# Side-chain swaps in a minibinder against a Deinococcus DUF11 protein

The target is a DUF11 domain-containing protein from Deinococcus, possibly one domain of it: MLRSVALTLLCSFAALAEAPAVRVELSSMLVERDPKTQREVLKPPQAVRPGDVMLWTAKVINSSKADAQSVRLTIPVPKQTKYLAGTASILVLNSVKVIPQFSFDGGQHFATEPLKKRVLVYEGNRQVEKEVVVSPSEYTHIQWILPKLAAQSQVEATVRTQVR

The starting binder is a 66-residue minibinder: MKKEIEVEIPEDIKNYVRPYQEGNKVRIEKLEDVQLIATVPFSDGSTEYFFQRKGKILALRVRLKN

Structure prediction before any mutation:
């Protein structure tokens, strides 16, 4: 009886004292090339046109004293844009590489590249399933799984998309 | 089996998402056009979900009850 009561109190205190404080930001900028310098210039997104390139930046800031474990950070690809292959950043957290994963089905399933899907095709008069490589232009979401976001640290992930 | 979670939902997000319990997992139903940006599980069994809507970040922290 006494051991059970003590355990209950300890669980309550531990839960309250251990929570990290996390803040998340997601922003976008229009990427243009300065014709004079040939350098890229970032501008606020206004009146975007087909072919314009957008830079998406997501941040997760852990301003607490506790590490945050298993943080999932997701950047959705706007439907009027397509993901530009190779532009999703590779993160380094606590000397560990975090490779982006992708979804082509609205964020239901994520995998590392190359992504595969099964399609039905006709071979003669019957349907058979074939496995095909998914084009990066079909991606709907990019996701990073952060094993640990250390106390008093932050991470920034970037990706580019192009207006269709 | 979907059950609504009996927890106080912040006023700034309550019209856009509905948390519910499916088995031993928390699911979030999107009532409006919001995008899930991040999830942060905590050691007390709660998870904080961050959404973007119209350029603003909204957050909801949910804990499953046993």

All structures and outcomes here are computed predictions, untested by experiment.

The starting binder laid its fourth strand along the target, with backbone hydrogen bonds to target Arg72 and Thr74. Side chains from its fourth and fifth strands covered a largely nonpolar surface formed by target Val22, Val24, Leu26, Val71 and Pro76. Each step changed the binder and was compared with the parent, the best design up to that point.

## Step 1: Arg61→Gln

Binder Arg61, in the sixth strand, only grazed target Ala19. In the computational screen, Arg61→Gln was predicted to weaken binding. Glutamine kept the same faint contact, so the contacts leave the loss unexplained.

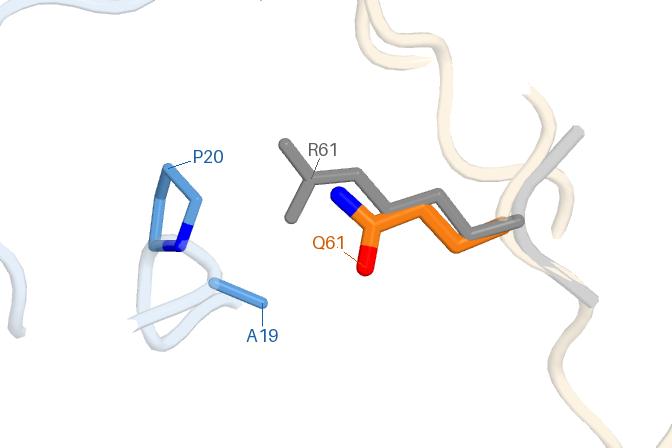
Arg61→Gln near target Ala19 and Pro20, with the old side chain gray, the new one orange and the target's residues blue. Throughout, dashed lines are the polar contacts of just the one model drawn; the description keeps to bonds found in a majority of the models.

## Step 2: Leu36→Phe

Binder Leu36, in the fourth strand, lightly brushed target Thr74. Predicted affinity after Leu36→Phe stood far below the parent's. No reliable pose emerged; perhaps the larger ring disturbed the strand that paired with the target.

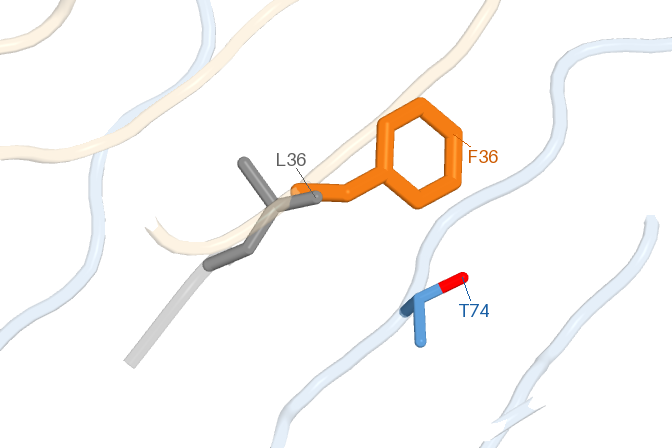
Leu36→Phe beside target Thr74.

## Step 3: Phe50→Leu

Binder Phe50, in the fifth strand, rested on target Val22 and Val24. For the Phe50→Leu variant, computed affinity fell sharply, and the binder could not be placed confidently. A broad, flat ring probably covered the two valines better than leucine could.

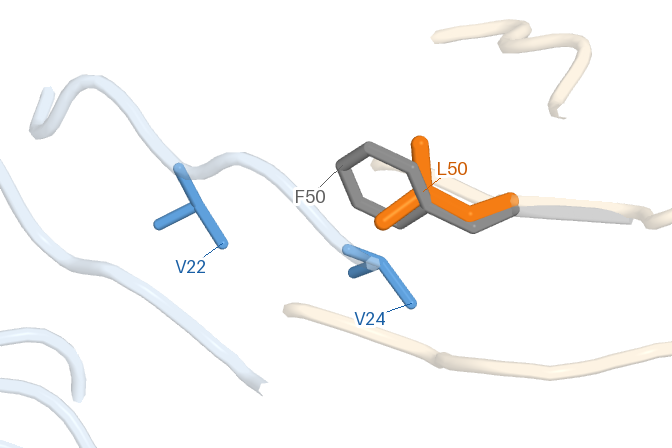
Phe50→Leu, laid onto the parent's pose, with target Val22 and Val24.

## Step 4: Asp12→Asn

Binder Asp12 sat in a loop without lasting target contact. Asp12→Asn left the binder about equally potent in the prediction. Asparagine also stayed clear of the target, so this charge apparently mattered little.

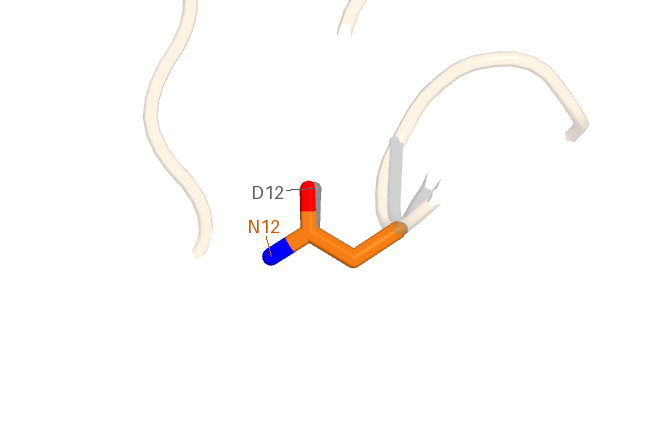
Asp12→Asn, with no target residue close enough to draw.

## Step 5: Thr39→Ile + Glu48→Asp

Binder Thr39 shared a backbone hydrogen bond with target Arg72, while Glu48, in the fifth strand, just reached target Val22. The variant gave a predicted affinity gain and became the parent.

Ile39 kept the bond and added packing on target Arg72, plausibly against its nonpolar stem. The shorter Asp48 touched target Pro20 and hydrogen-bonded to the backbone of target Ala21 and Val22. Binder Pro41 also gained a backbone bond to target Gln69, though binder Ile37 left target Val24. Neither swap could be credited alone.

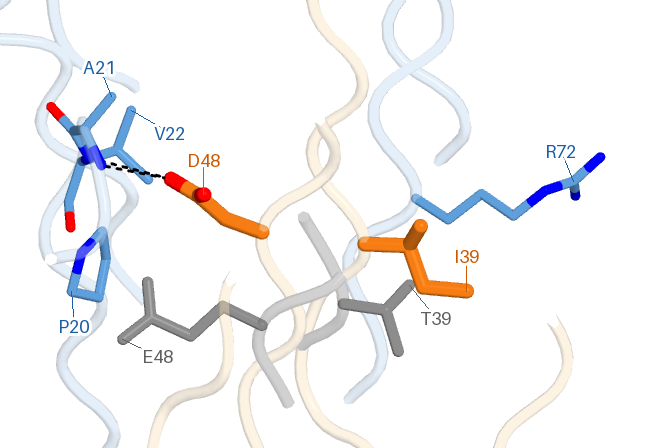
Thr39→Ile + Glu48→Asp with target Pro20, Ala21, Val22 and Arg72.

## Step 6: Ile37→Tyr + Arg61→Leu

Binder Ile37 packed against target Leu26 and Pro76 and paired its backbone with target Thr74. Binder Arg61 now formed a salt bridge with target Glu18. The pair was predicted to destabilize the complex severely, and no dependable pose was found. This step alone could not separate added bulk from lost charge.

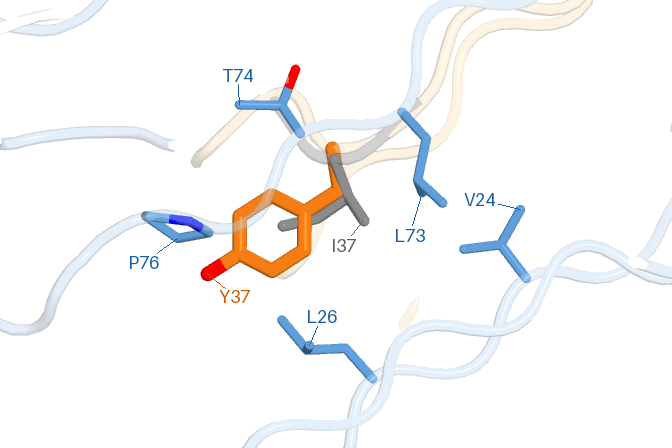
Ile37→Tyr, laid onto the parent's pose, with target Leu26, Thr74 and Pro76.

## Step 7: Val40→Trp

Binder Val40 nestled against target Val22 and Val71. Val40→Trp was predicted to weaken binding greatly, leaving the binder's placement uncertain. A space suited to compact valine probably had no room for a much larger side chain.

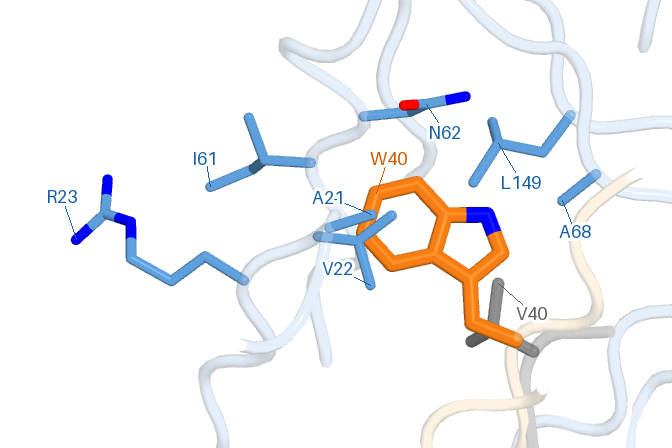
Val40→Trp, laid onto the parent's pose, among target residues including Val22, Asn62 and Ala68.

## Step 8: Val40→Met + Phe50→Met

Binder Val40 and Phe50 both touched target Val22, with Phe50 also covering target Pro20 and Val24. Computed affinity after the two swaps stood far below the parent's, with no convincing pose. Methionine is nonpolar but long and flexible, which suggests that shape mattered at one or both positions.

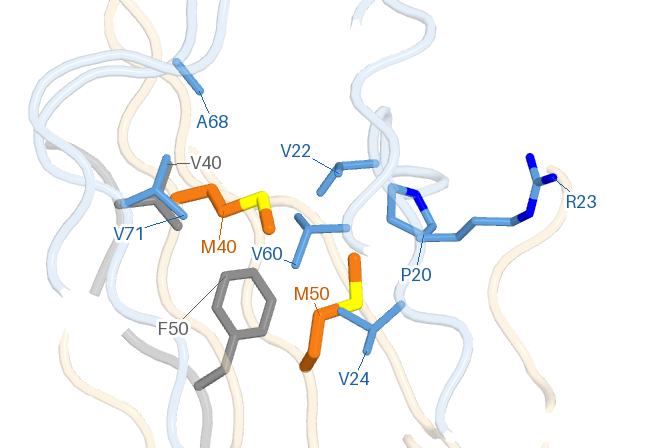
Val40→Met + Phe50→Met with target Pro20, Val22, Val24 and Val71.

## Step 9: Pro10→Asp + Phe50→Leu

Binder Pro10 lay in a loop with no steady target contact, while Phe50 spanned target Pro20, Val22 and Val24. For this variant, predicted affinity fell steeply. Asp10 made no lasting contact either. Leu50 reached target Val22, Arg23 and Val24, but binder Ile37 lost target Leu26 and binder Ala38 lost target Val24. Given step 3, the missing ring was the likelier cause.

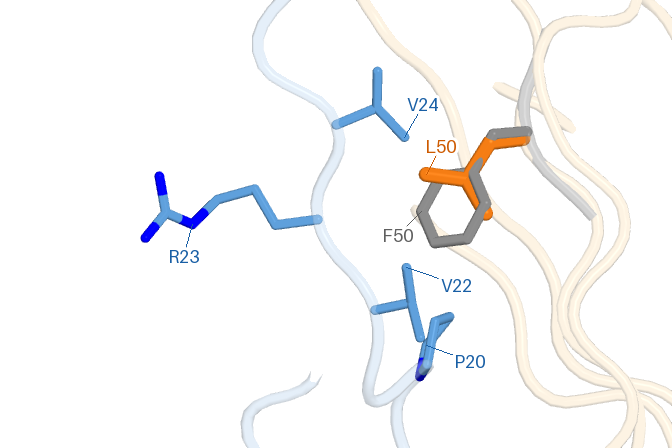
Phe50→Leu with target Pro20, Val22, Arg23 and Val24.

## Step 10: Glu8→Asp + Ala38→Val

Binder Glu8, in the first strand, skimmed target Leu16 and Ala17, and binder Ala38 sat on target Val24. The swaps rendered the binder less potent in the prediction. Asp8 remained peripheral, while Val38 reached further, to target Val60 and Leu73. However, the pose shifted, and binder Ile37 came off target Leu26 and Pro76. The extra bulk at 38 may have displaced the strand, though it was never tested alone.

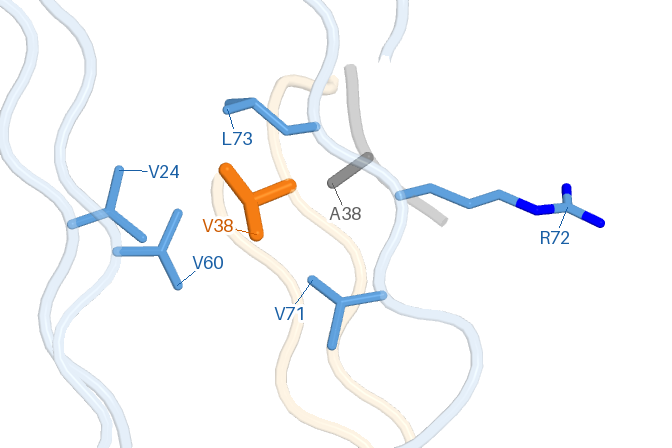
Ala38→Val with target Val24, Val60 and Leu73.

## Step 11: Ile37→Tyr

Binder Ile37, on target Leu26 and Pro76, was now swapped by itself. The result was a large predicted affinity loss. Tyrosine touched target Val24, Leu26, Ala58 and Leu73 and hydrogen-bonded to the backbone of target Glu25. Yet it gave up target Pro76, and binder Ala38 lost target Val24. Touching more residues apparently did not replace isoleucine's fit, and this swap could account for step 6.

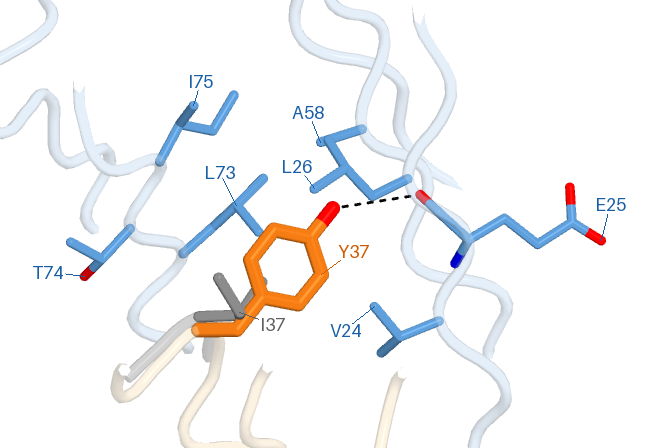
Ile37→Tyr with target Val24, Glu25, Leu26, Ala58 and Leu73.

## Step 12: Pro41→Gly + Arg61→Leu

Binder Pro41 lay against target Gln69, Ser70 and Val71, and binder Arg61 paired with target Glu18. The swaps left the complex's predicted stability about unchanged. Gly41 made backbone bonds to target Gln69 and Ser70, while Leu61 traded the salt bridge for packing on target Glu18 and Pro20. Neither the proline ring nor the bridge seemed essential, although the swaps may have offset each other.

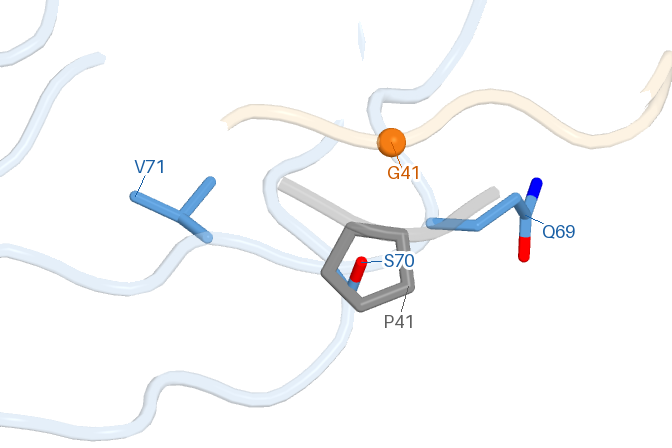
Pro41→Gly with target Gln69, Ser70 and Val71.

## Step 13: Asp48→Glu + Arg63→Gln

Binder Asp48 bonded to the backbone of target Ala21 and Val22, and Arg63, in the sixth strand, formed a salt bridge with target Glu18. The screen predicted essentially unchanged binding. Both sets of interactions disappeared, so they probably contributed little, as is common for polar contacts that compete with water. This hinted that Ile39 mattered more in step 5.

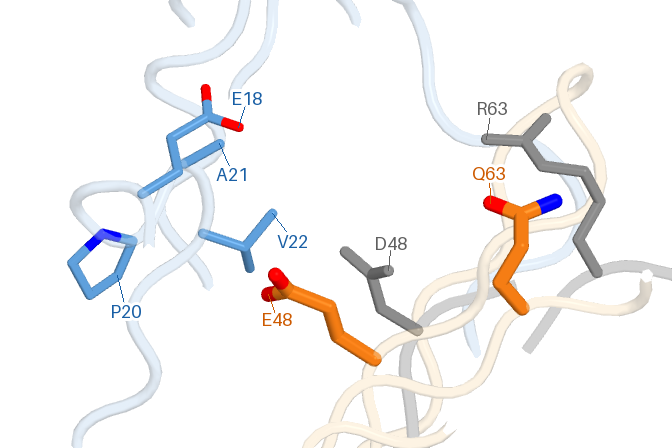
Asp48→Glu + Arg63→Gln with target Glu18, Pro20, Ala21 and Val22.

## Step 14: Phe42→Thr + Arg61→Gln

Binder Phe42, in the fourth strand, touched target Ala21, Val22 and the Ala66–Ala68 loop; binder Arg61 bridged to target Glu18. Predicted affinity stood far below the parent's, and no trustworthy pose remained. Small, polar threonine probably could not replace the ring's packing, but Arg61→Gln had been unfavorable in step 1 and may have contributed.

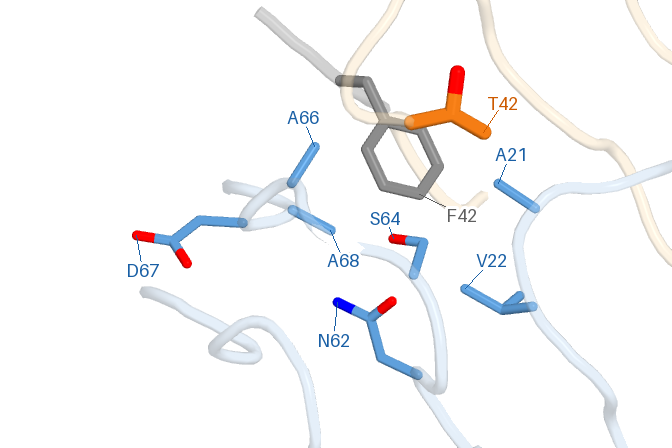
Phe42→Thr, laid onto the parent's pose, with target Ala21, Val22, Ala66, Asp67 and Ala68.

## Step 15: Ile37→Lys

Binder Ile37 joined nonpolar packing on target Leu26 and Pro76 to a backbone bond with target Thr74. For Ile37→Lys, computed affinity fell sharply. The binder adopted a different pose, in which lysine touched target Leu26 and bonded to the backbone of target Val24, losing the other two partners. Like tyrosine, lysine was probably too long and too polar at its tip.

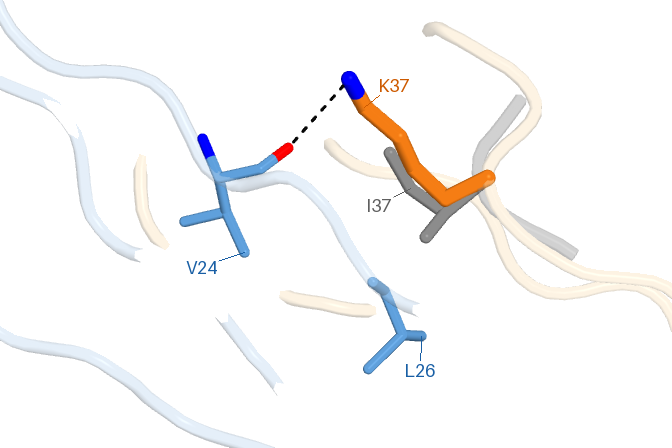
Ile37→Lys with target Val24 and Leu26, the parent laid onto the new pose.

## Step 16: Pro41→Asn

Binder Pro41 packed along target Gln69 to Val71, with a backbone bond to the glutamine. Pro41→Asn made the binder neither more nor less potent in the prediction. Asparagine kept that bond and added hydrogen bonds to target Ser70, which may have made up for the lost packing.

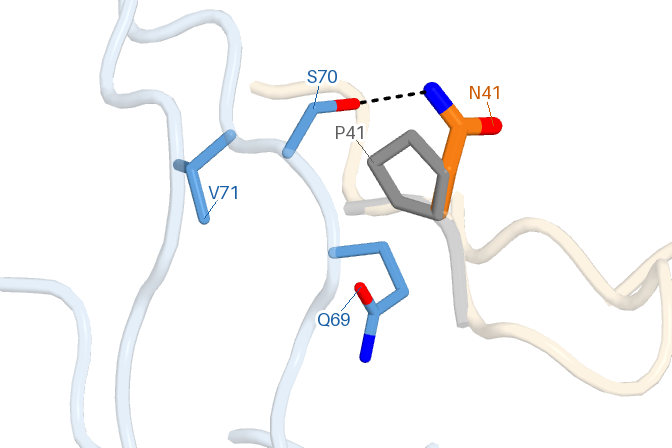
Pro41→Asn with target Gln69, Ser70 and Val71.

## Step 17: Ile39→Val + Gln52→Met

Binder Ile39 leaned on target Arg72, while Gln52, in the fifth strand, now scarcely met target Leu26. The variant came out near parity in predicted affinity. Val39 preserved both packing and backbone bond, suggesting that either branched nonpolar residue would serve. Met52 packed on target Leu26 without evident benefit.

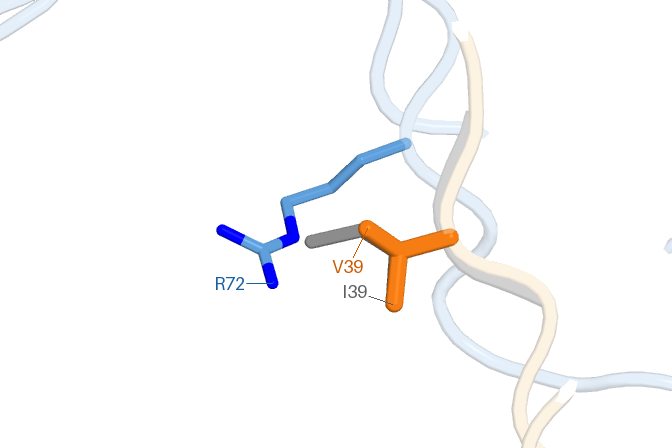
Ile39→Val beside target Arg72.

## Step 18: Ile9→Met

Binder Ile9 occupied a loop and made no persistent target contact. Ile9→Met was predicted to stabilize the complex, and this variant became the parent. Methionine made no steady contact either. Elsewhere, binder Phe50 gained target Arg23 and binder Ile57 gained target Val24, while binder Phe42 and Asp48 lost target Ala21. The effect was presumably indirect, and the contacts did not explain it.

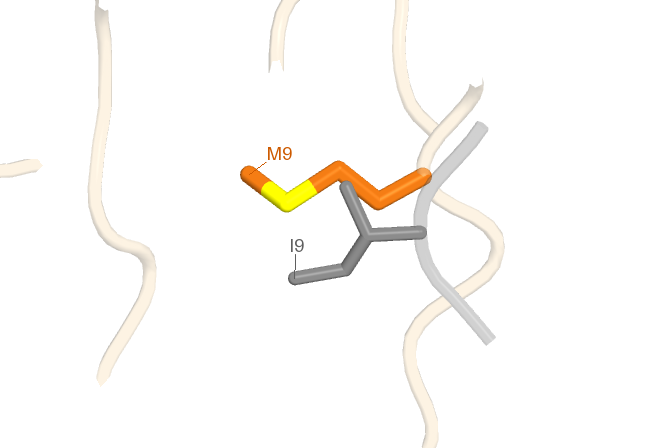
Ile9→Met, with no target residue close enough to draw.

## Step 19: Pro41→Trp + Phe50→Met

Binder Pro41 lay along target Gln69 to Val71, and binder Phe50 covered target Val22 to Val24. The pair was predicted to weaken binding greatly. Trp41 packed on target Ser70 and Arg72, and Met50 kept the ring's partners, but binder Ile37 lost target Leu26 and Pro76. Either swap could be responsible, though the result matched every other removal of Phe50.

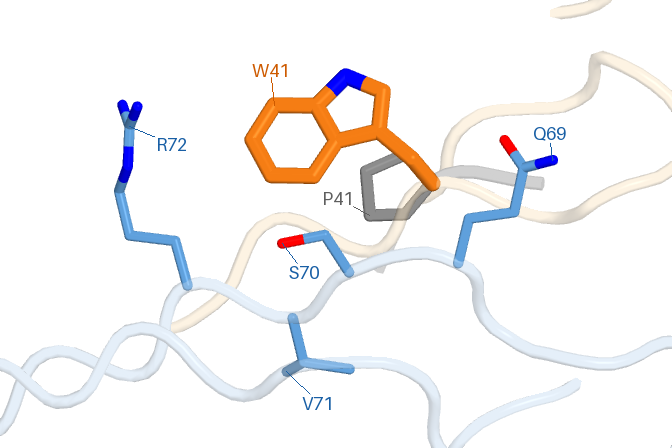
Pro41→Trp with target Gln69, Ser70, Val71 and Arg72.

## The final design

The best design, from step 18, carried Ile9→Met + Thr39→Ile + Glu48→Asp. Its interface was modelled confidently, and it was predicted to bind far better than the starting binder.

Its sequence: MKKEIEVEMPEDIKNYVRPYQEGNKVRIEKLEDVQLIAIVPFSDGSTDYFFQRKGKILALRVRLKN

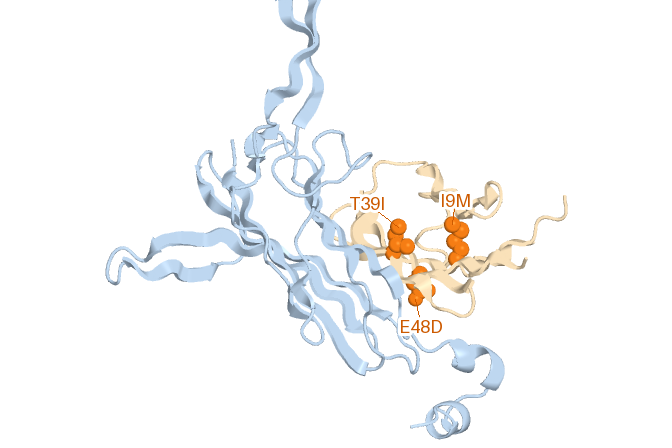
The final complex, with the target pale blue, the binder pale orange and the side chains that differ from the start as orange spheres.

## What this target wants from a binder

The predictions favor a binder strand whose backbone pairs with target Gln69, Arg72 and Thr74, supported by closely fitted nonpolar side chains. On the binder, that means isoleucine at 37 against target Leu26 and Pro76, valine at 40 against target Val22 and Val71, and phenylalanine at 50 over target Val22 and Val24. Evidence from paired swaps also favors alanine at 38, isoleucine or valine at 39 against target Arg72, and phenylalanine at 42 against the target's Ala66–Ala68 loop. Methionine at 9 is favored for reasons that remain unclear.

Binder position 41 tolerated glycine or asparagine, and the polar contacts at 48 and 63 appeared dispensable. The predictions argue against larger residues at 36, 38 and 40, long polar-tipped ones at 37, glutamine at 61, and loss of either aromatic ring. New contacts brought no predicted benefit when they cost binder Ile37 its place between target Leu26 and Pro76.